# Mutating a nanobody against a Vibrio sulfate adenylyltransferase

The target was a Vibrio protein annotated as a sulfate adenylyltransferase, possibly a single domain of it. The site consisted mostly of strands and loops, with aromatic and aliphatic side chains set among charged ones.

Target sequence: MLCTLALKPAMSLHFSKSDIPVLVDKIKQHFGEKAHRRALDWITLVKESKDLPSEQQIVRVNDFFNQLRFIPDEKLWGQRDYWASIAEFIGAGGGDCEDFTLAKFYTLVYLGVAPKDMKLVYVNAVNYQEAHMVLAYFGSNTQGGTTRKTQEPLILDNLDKTIKKASQRPDLEPIYSFDTEEIWLTKQIGQGNRIGNATTIKPWVQVIKNTTEMKINTPILQLDEM

Starting nanobody: QVQLVETGGGLVQAGGSLRLSCVASGGTLRIIATGWFRQAPGKERDFVAGINFFIGKTYYQDSVKGRFTISRDNAKNTVYLQMNSLKPEDTAVYYCKALTGSRRSPSANDPVWGRGTLVTVSS

Computed backbone of the complex, before any changes:
């Protein structure tokens, strides 16, 4: 049996419009009324952004998620390396740097930004000497019907909420980057050597699976009651 | 479990020099980067200098640039902070911090701190 063939479809982000009402209902069911309002606000964000150029979409998506609370996964989920789905992040009302990055990535893909135009970047936040994650956006080749040259990536970050070019973020030392397919060892954001398949990143595989199956786990803290 | 031990602190007159050492031992996790931090009385710990273990790139707080040099000796599992032209405002407890983990997992790991070493710069 060729079990490996199932992994390629499972690594694709798949989200239909018919899934949205189910997802919103699950968020309300698991997290309550305040979470339900955040989910409705997310729907409004998507509706208002769907016809905007990608360059405006990233600003609106970045601003929306950066309003949620920062809290370490150990405190929120009882686990240090828990990657929350977008439903769990919206539902809980907060998370850590991975959760912000994943929710932004997922929402932009849903809005029509090609996954290949973005990378999740694992960095050392130099001034803290701590692991951090940001989203790199490389632009869209389909905007306006013209082929665009490679651009210096823009950085979406919950630590510095202003979108800046990678060169304007010397405080972020990249370690590796990944997308839905591949991992790169990264010396400079936007440049790197492929070192493997993204399916080797276990929490990445798990959060994609949870998202696709609309599986929602319950956090150990209720941020809305704090 | 990686352990870090700082040595080399002490009392020195302004304009003098000290070399701090951070010796790593134990543990199975790889060190990705090491940094020095300092905490003056009543203040938060502030970043001083850092070094990336893969490409050797170094980083410095502006106030120490040109006076302090971070380096490492892989054979001894040691990271150094050479502090020259010391000033009274450099007085602090100095800590080393290691970022550990796997290159193939973006998950955060517990930070590993040393116990600290006191540096006192008299005028």
């Amino acid at each position: 049996m060729l079990c490996t063939l199932a992994l390629k479809p499972a690594m694709s982000l798949h989200f239909s419009k018919s899934d949205i009402p189910v997802l919103v209902d699950k968020i309300k069911q698991h997290f309550g009324e305040k979470a339900h309002r955040r989910a409705l606000d997310w729907i409004t964000l998507v509706k208002e952004s769907k016809d905007l150029p990608s360059e405006q979409q990233i600003v609106r998506v970045n601003d929306f998620f950066n309003q949620l609370r920062f809290i370490p996964d150990e405190k929120l989920w009882g686990q240090r390396d828990y990657w929350a789905s977008i439903a769990e992040f919206i539902g809980a009302g907060g998370g850590d740097c991975e959760d912000f990055t994943l929710a932004k990535f997922y929402t932009l893909v849903y809005l029509g930004v090609a996954p290949k135009d973005m990378k999740l970047v694992y960095v050392n936040a130099v001034n803290y000497q701590e692991a951090h994650m940001v989203l790199a956006y490389f632009g869209s080749n389909t905007q306006g019907g013209t082929t665009r040259k490679t651009q210096e990536p823009l950085i979406l970050d919950n630590l510095d909420k202003t979108i800046k070019k990678a060169s304007q973020r010397p405080d972020l030392e990249p370690i590796y980057s990944f997308d839905t397919e591949e991992i790169w060892l990264t010396k400079q954001i936007g440049q790197g050597n492929r070192i493997g398949n993204a399916t080797t990143i276990k929490p990445w595989v798990q959060v994609i699976k949870n998202t696709t199956e609309m599986k929602i786990n319950t956090p150990i803290l209720q941020l809305d009651e704090m | 479990q990686v352990q870090l031990v700082e040595t080399g602190g002490g009392l020195v007159q302004a304009g003098g020099s000290l070399r701090l050492s951070c010796v790593a031992s134990g543990g199975t996790l790889r060190i990705i980067a090491t940094g020095w931090f300092r905490q003056a009385p009543g203040k938060e710990r502030d970043f001083v200098a850092g070094i990336n273990f893969f490409i050797g790139k170094t980083y410095y707080q502006d106030s120490v640039k040109g006076r302090f040099t971070i380096s490492r000796d892989n054979a001894k599992n040691t990271v150094y902070l050479q502090m020259n032209s010391l000033k009274p405002e450099d007085t602090a407890v100095y800590y080393c911090k290691a970022l550990t983990g796997s290159r193939r997992s973006p998950s955060a790991n517990d930070p590993v701190w040393g116990r600290g070493t006191l540096v006192t710069v008299s005028s």

Every structure and outcome here came from computation, with no binding measured in an experiment. Residues are numbered sequentially along each chain, not by an antibody scheme.

The nanobody initially met the target with all three binding loops (CDR1, CDR2 and CDR3) and with framework residues F37 and F47. A script made each mutant from the best design so far, called the working design.

## N109F

Binder N109, in CDR3, only grazed target R80. With phenylalanine there, computed binding went up, and the mutant became the working design.

The ring lay against target Y122, A131, I175 and Y176, probably burying a largely nonpolar patch that asparagine had missed. Elsewhere, binder T34 gained a backbone hydrogen bond to target Q129, and binder I55 met target K187.

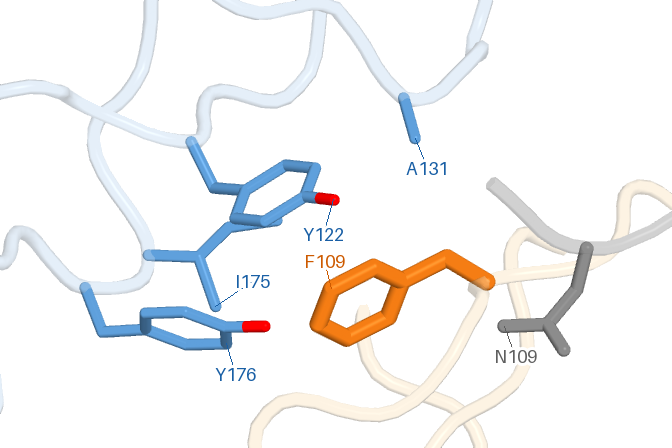
N109F near target Y122, A131, I175 and Y176, with the old binder laid onto the new pose (old side chain gray, new orange, target residues blue). Only one of the repeated predictions is pictured each time, with dashes for its possible hydrogen bonds; the text follows the consensus of the predictions, so the two can differ.

## K97S

In CDR3, K97 formed a salt bridge with target E130, rested against Q129 and hydrogen-bonded to the backbone of Y128. The calculation strongly disfavored serine, so lysine stayed.

The mutant could not be placed reliably on the target. A short, uncharged side chain presumably could not replace lysine's reach and charge.

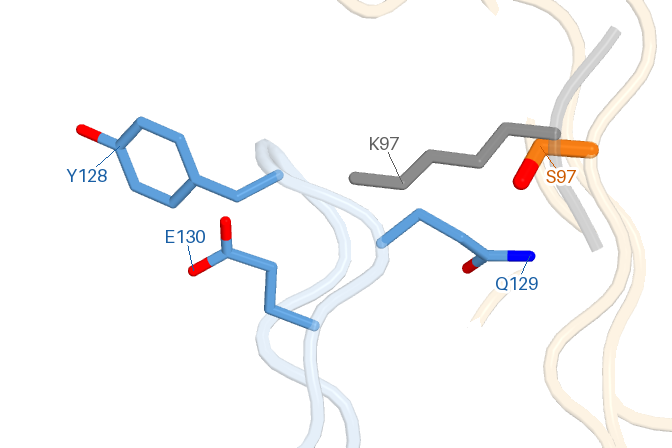
K97S beside target Y128, Q129 and E130.

## L99I

CDR3 residue L99 sat against target N124, E130 and A131. Changing it to isoleucine sent computed binding sharply down, and the mutant was dropped.

Isoleucine touched target N124, Q129 and E130 but no longer A131. Binder T34 lost its hydrogen bond to target Q129, although binder F47 now reached that residue and binder S102 and R103 gained backbone bonds to target Y176. Branching nearer the backbone may have shifted the fit.

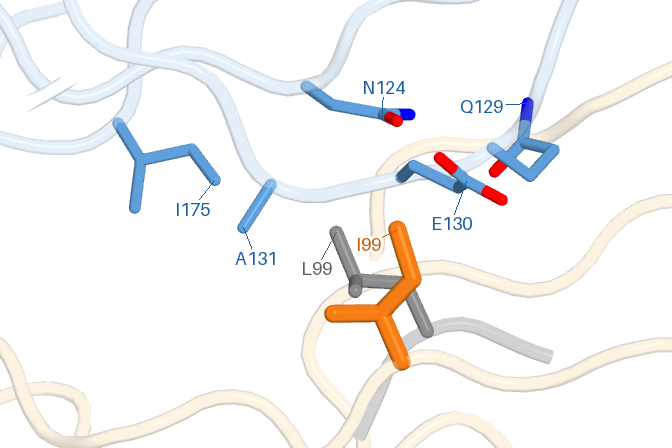
L99I among target N124, Q129, E130, A131 and I175.

## I55D

Aspartate replaced I55, a CDR2 residue leaning on target K187. This mutation was heavily disfavored and was discarded.

The new carboxylate lay close to target E173, suggesting repulsion between negative charges. The bond from binder T34 to target Q129 also disappeared.

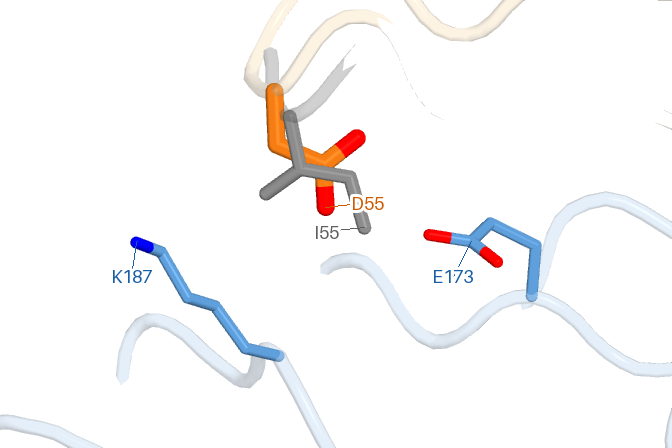
I55D with target E173 and K187.

## G101Q

G101, in CDR3, had no consistent contact with the target. The calculation favored glutamine, which was carried forward.

Q101 merely brushed target Y176, while binder F109 lost contact with that tyrosine. These contacts did not explain the gain.

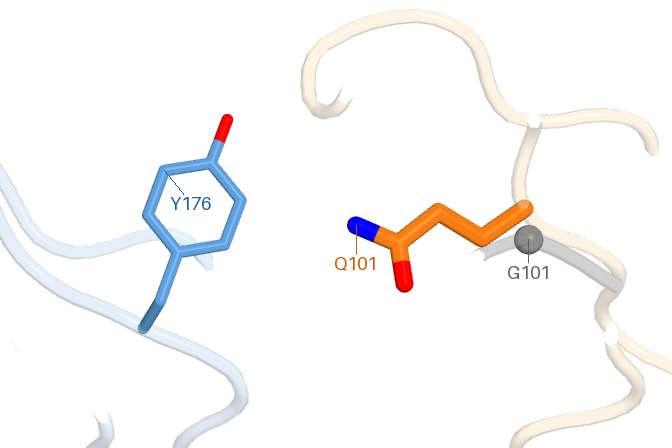
G101Q near target Y176.

## K97T, S107N and F109M

All three mutations fell in CDR3. K97 had engaged target Y128, Q129 and E130; S107 had hydrogen-bonded to target D81 and touched Y122; F109 had covered target Y122, A131 and I175. Computed binding fell steeply, and none was kept.

No dependable pose emerged. Given K97S, losing the lysine may have sufficed, but the effects could not be separated.

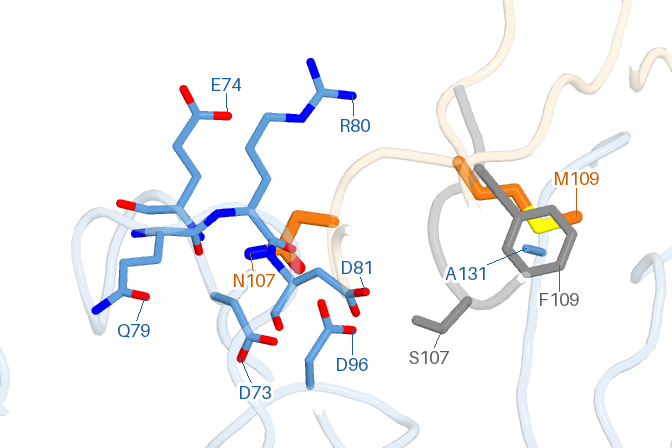
F109M and S107N laid onto the earlier design's pose, with target residues including R80, D81 and A131.

## A33I, T34S and L99P

In CDR1, A33 lightly touched target N124 and Q129, and T34 made its backbone bond to Q129. Binder L99 lay against target N124, E130 and A131. The combined mutant was strongly disfavored, leaving the working design unchanged.

Its placement was uncertain. Proline may have distorted CDR3 at a position already sensitive to shape, though either CDR1 mutation could have contributed.

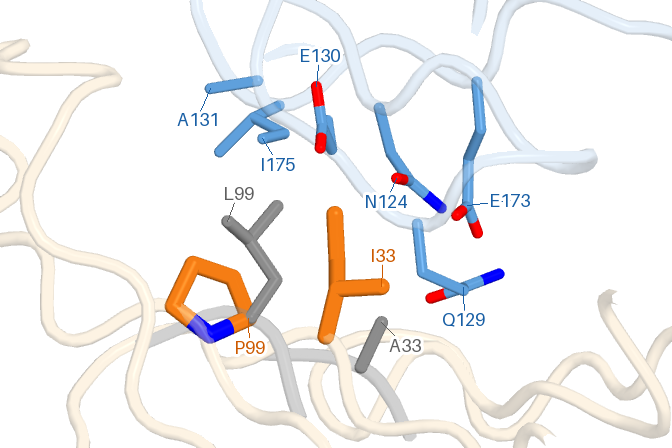
L99P and A33I with target residues including N124, Q129, E130 and A131.

## I32T

CDR1 residue I32 rested on target I175. Threonine lowered computed binding greatly and was not retained.

T32 had no steady partner. Binder F54 also lost target K187, while binder S107 gained a backbone bond to target Y122. The smaller, more polar side chain probably covered target I175 poorly.

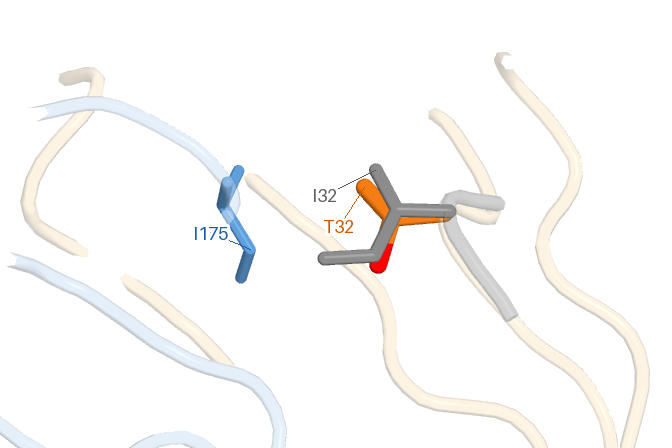
I32T beside target I175.

## P111T

P111, in CDR3, made only glancing contact with target Q129. When it became threonine, computed binding rose, and the mutation joined the working design.

T111 settled against target E130. That contact, or a backbone freed from proline's ring, may have accounted for the gain.

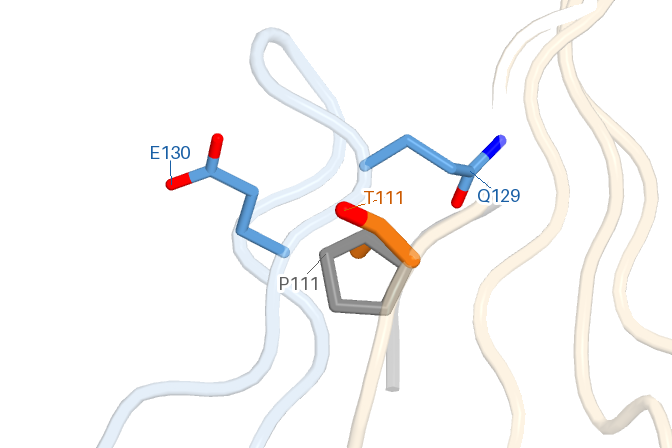
P111T near target Q129 and E130.

## F54L

In CDR2, F54 lay across target L185 and K187. Leucine left computed binding about level, so phenylalanine remained.

L54 held target L185 but not K187, and binder S107 gained contact with target W83. A smaller hydrophobic side chain apparently sufficed.

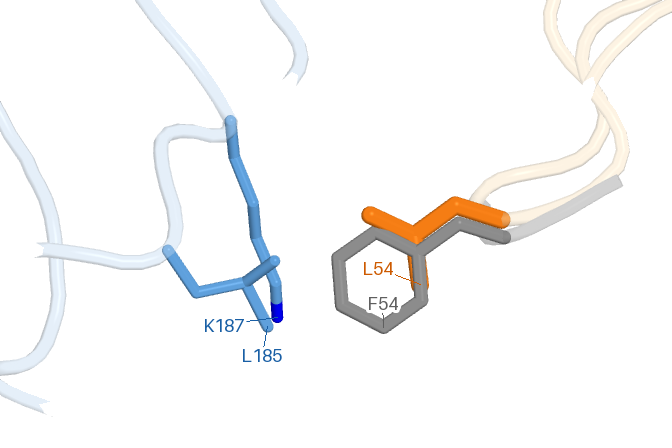
F54L with target L185 and K187.

## F54K, L99K and D110S

Binder F54 had touched target L185 and K187, and binder L99 had touched target N124, E130 and A131. D110, in CDR3, had formed a salt bridge with target R80. The calculation disfavored this mutant by a wide margin, and it was set aside.

No trustworthy complex was predicted. Putting charges at two hydrophobic contact positions was a plausible cause, although no mutation was isolated.

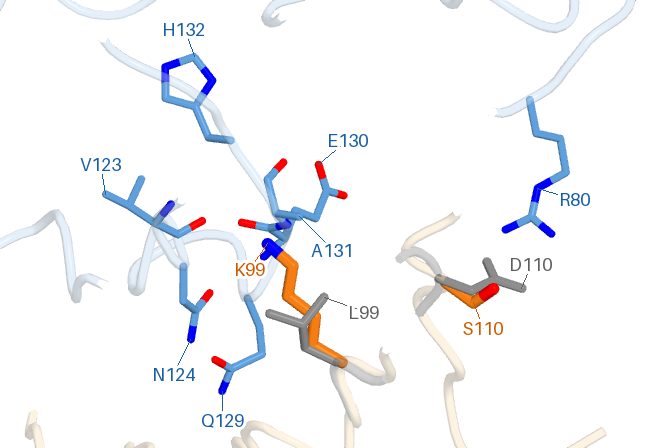
L99K and D110S laid onto the earlier design's pose, with target residues including R80, N124, E130 and A131.

## I55Y

Binder I55, still against target K187, was changed to tyrosine. Computed binding hardly moved, and isoleucine was kept.

Tyrosine preserved the contact with K187, though binder F54 lost its own. The position seemed to tolerate bulk much better than negative charge.

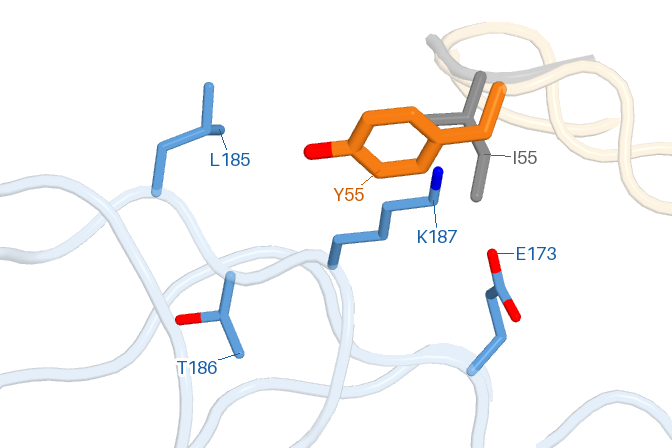
I55Y near target E173, L185, T186 and K187.

## D110G

Glycine replaced binder D110, the salt-bridge partner of target R80. The calculation showed no real preference, so the working design stood.

G110 made no persistent contact. Target Q129 gained binder F47 as a neighbor and lost its bond to binder T34. The salt bridge appeared dispensable, perhaps because pairing the charges barely repaid the cost of removing their water.

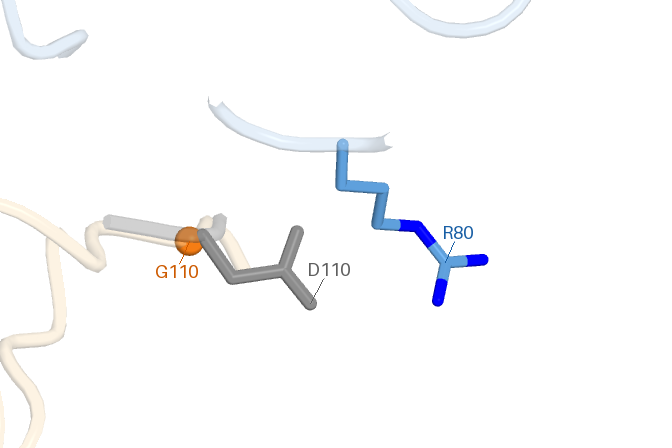
D110G beside target R80.

## G35D, F54W and K97L

G35, in CDR1, had scarcely reached target Q129. Binder F54 had rested on target L185 and K187, and binder K97 had held target Y128, Q129 and E130. Computed binding went far down, and all three mutations were dropped.

The calculation found no convincing pose. As in the other mutants lacking K97, the missing lysine was a likely cause, though the new charge or larger ring could also have mattered.

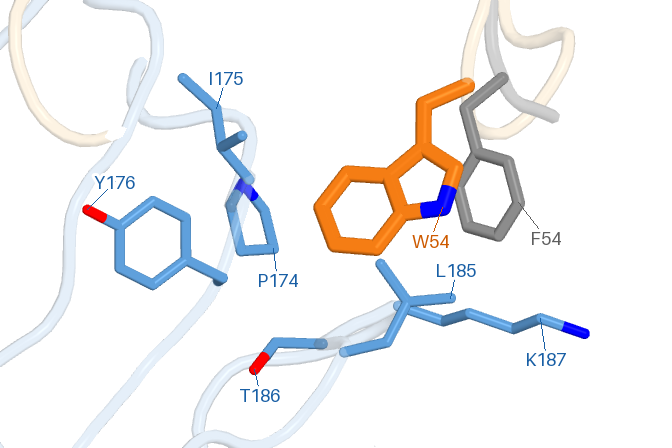
F54W laid onto the earlier design's pose, with target residues including I175, L185 and K187.

## T34I, K57R and A108L

Binder T34 had made a backbone bond to target Q129. K57, in CDR2, had skimmed target E173, and A108, in CDR3, had just reached target D81. Together the mutations raised computed binding, and all were kept.

R57 lay against target E173, formed a salt bridge with it and hydrogen-bonded to the backbone of target K187. L108 rested on target D81, while I34 only grazed target Q129. Binder K97 gained a backbone bond to Q129, and binder N52 lost its hydrogen bond to E173. Arginine's ability to bridge partners may have helped, but the gain could be assigned only to the combination.

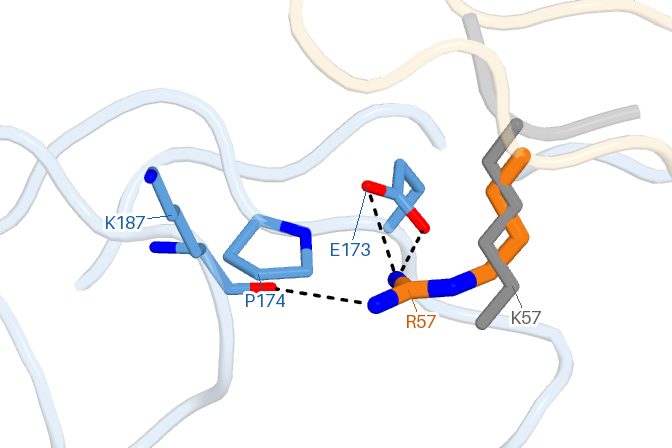
K57R with target E173, P174 and K187.

## The final design

The best design carried T34I, K57R, G101Q, A108L, N109F and P111T. Its computed binding was far above the starting nanobody's, and its interface was predicted with confidence.

Final nanobody: QVQLVETGGGLVQAGGSLRLSCVASGGTLRIIAIGWFRQAPGKERDFVAGINFFIGRTYYQDSVKGRFTISRDNAKNTVYLQMNSLKPEDTAVYYCKALTQSRRSPSLFDTVWGRGTLVTVSS

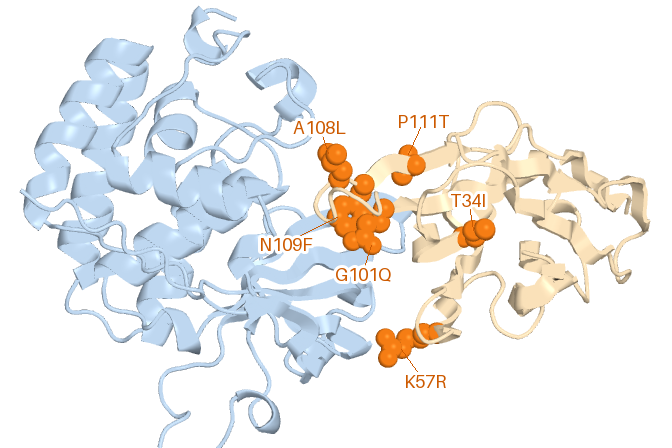
The final complex, with the target pale blue, the binder pale orange and the side chains that differ from the start as orange spheres.

## What the predictions favored

The predictions favored lysine at binder position 97, against target Y128, Q129 and E130, and leucine at 99, against target N124, E130 and A131. Every mutant altering either fared much worse. They also favored hydrophobic cover for target I175, from binder I32 and from F109, whose ring extended over target Y122 and A131. Binder F37, F47 and Y59 lined the target's V126 to Q129 stretch but were never varied.

Binder Q101 and T111 were each favored alone, whereas R57, facing target E173, was favored as a set with I34 and L108. Binder position 54 tolerated leucine, 55 tyrosine and 110 glycine. By the calculation, the changes to avoid in the binder were removing K97, reshaping L99, making position 32 smaller and more polar, and placing a negative charge at 55, near target E173.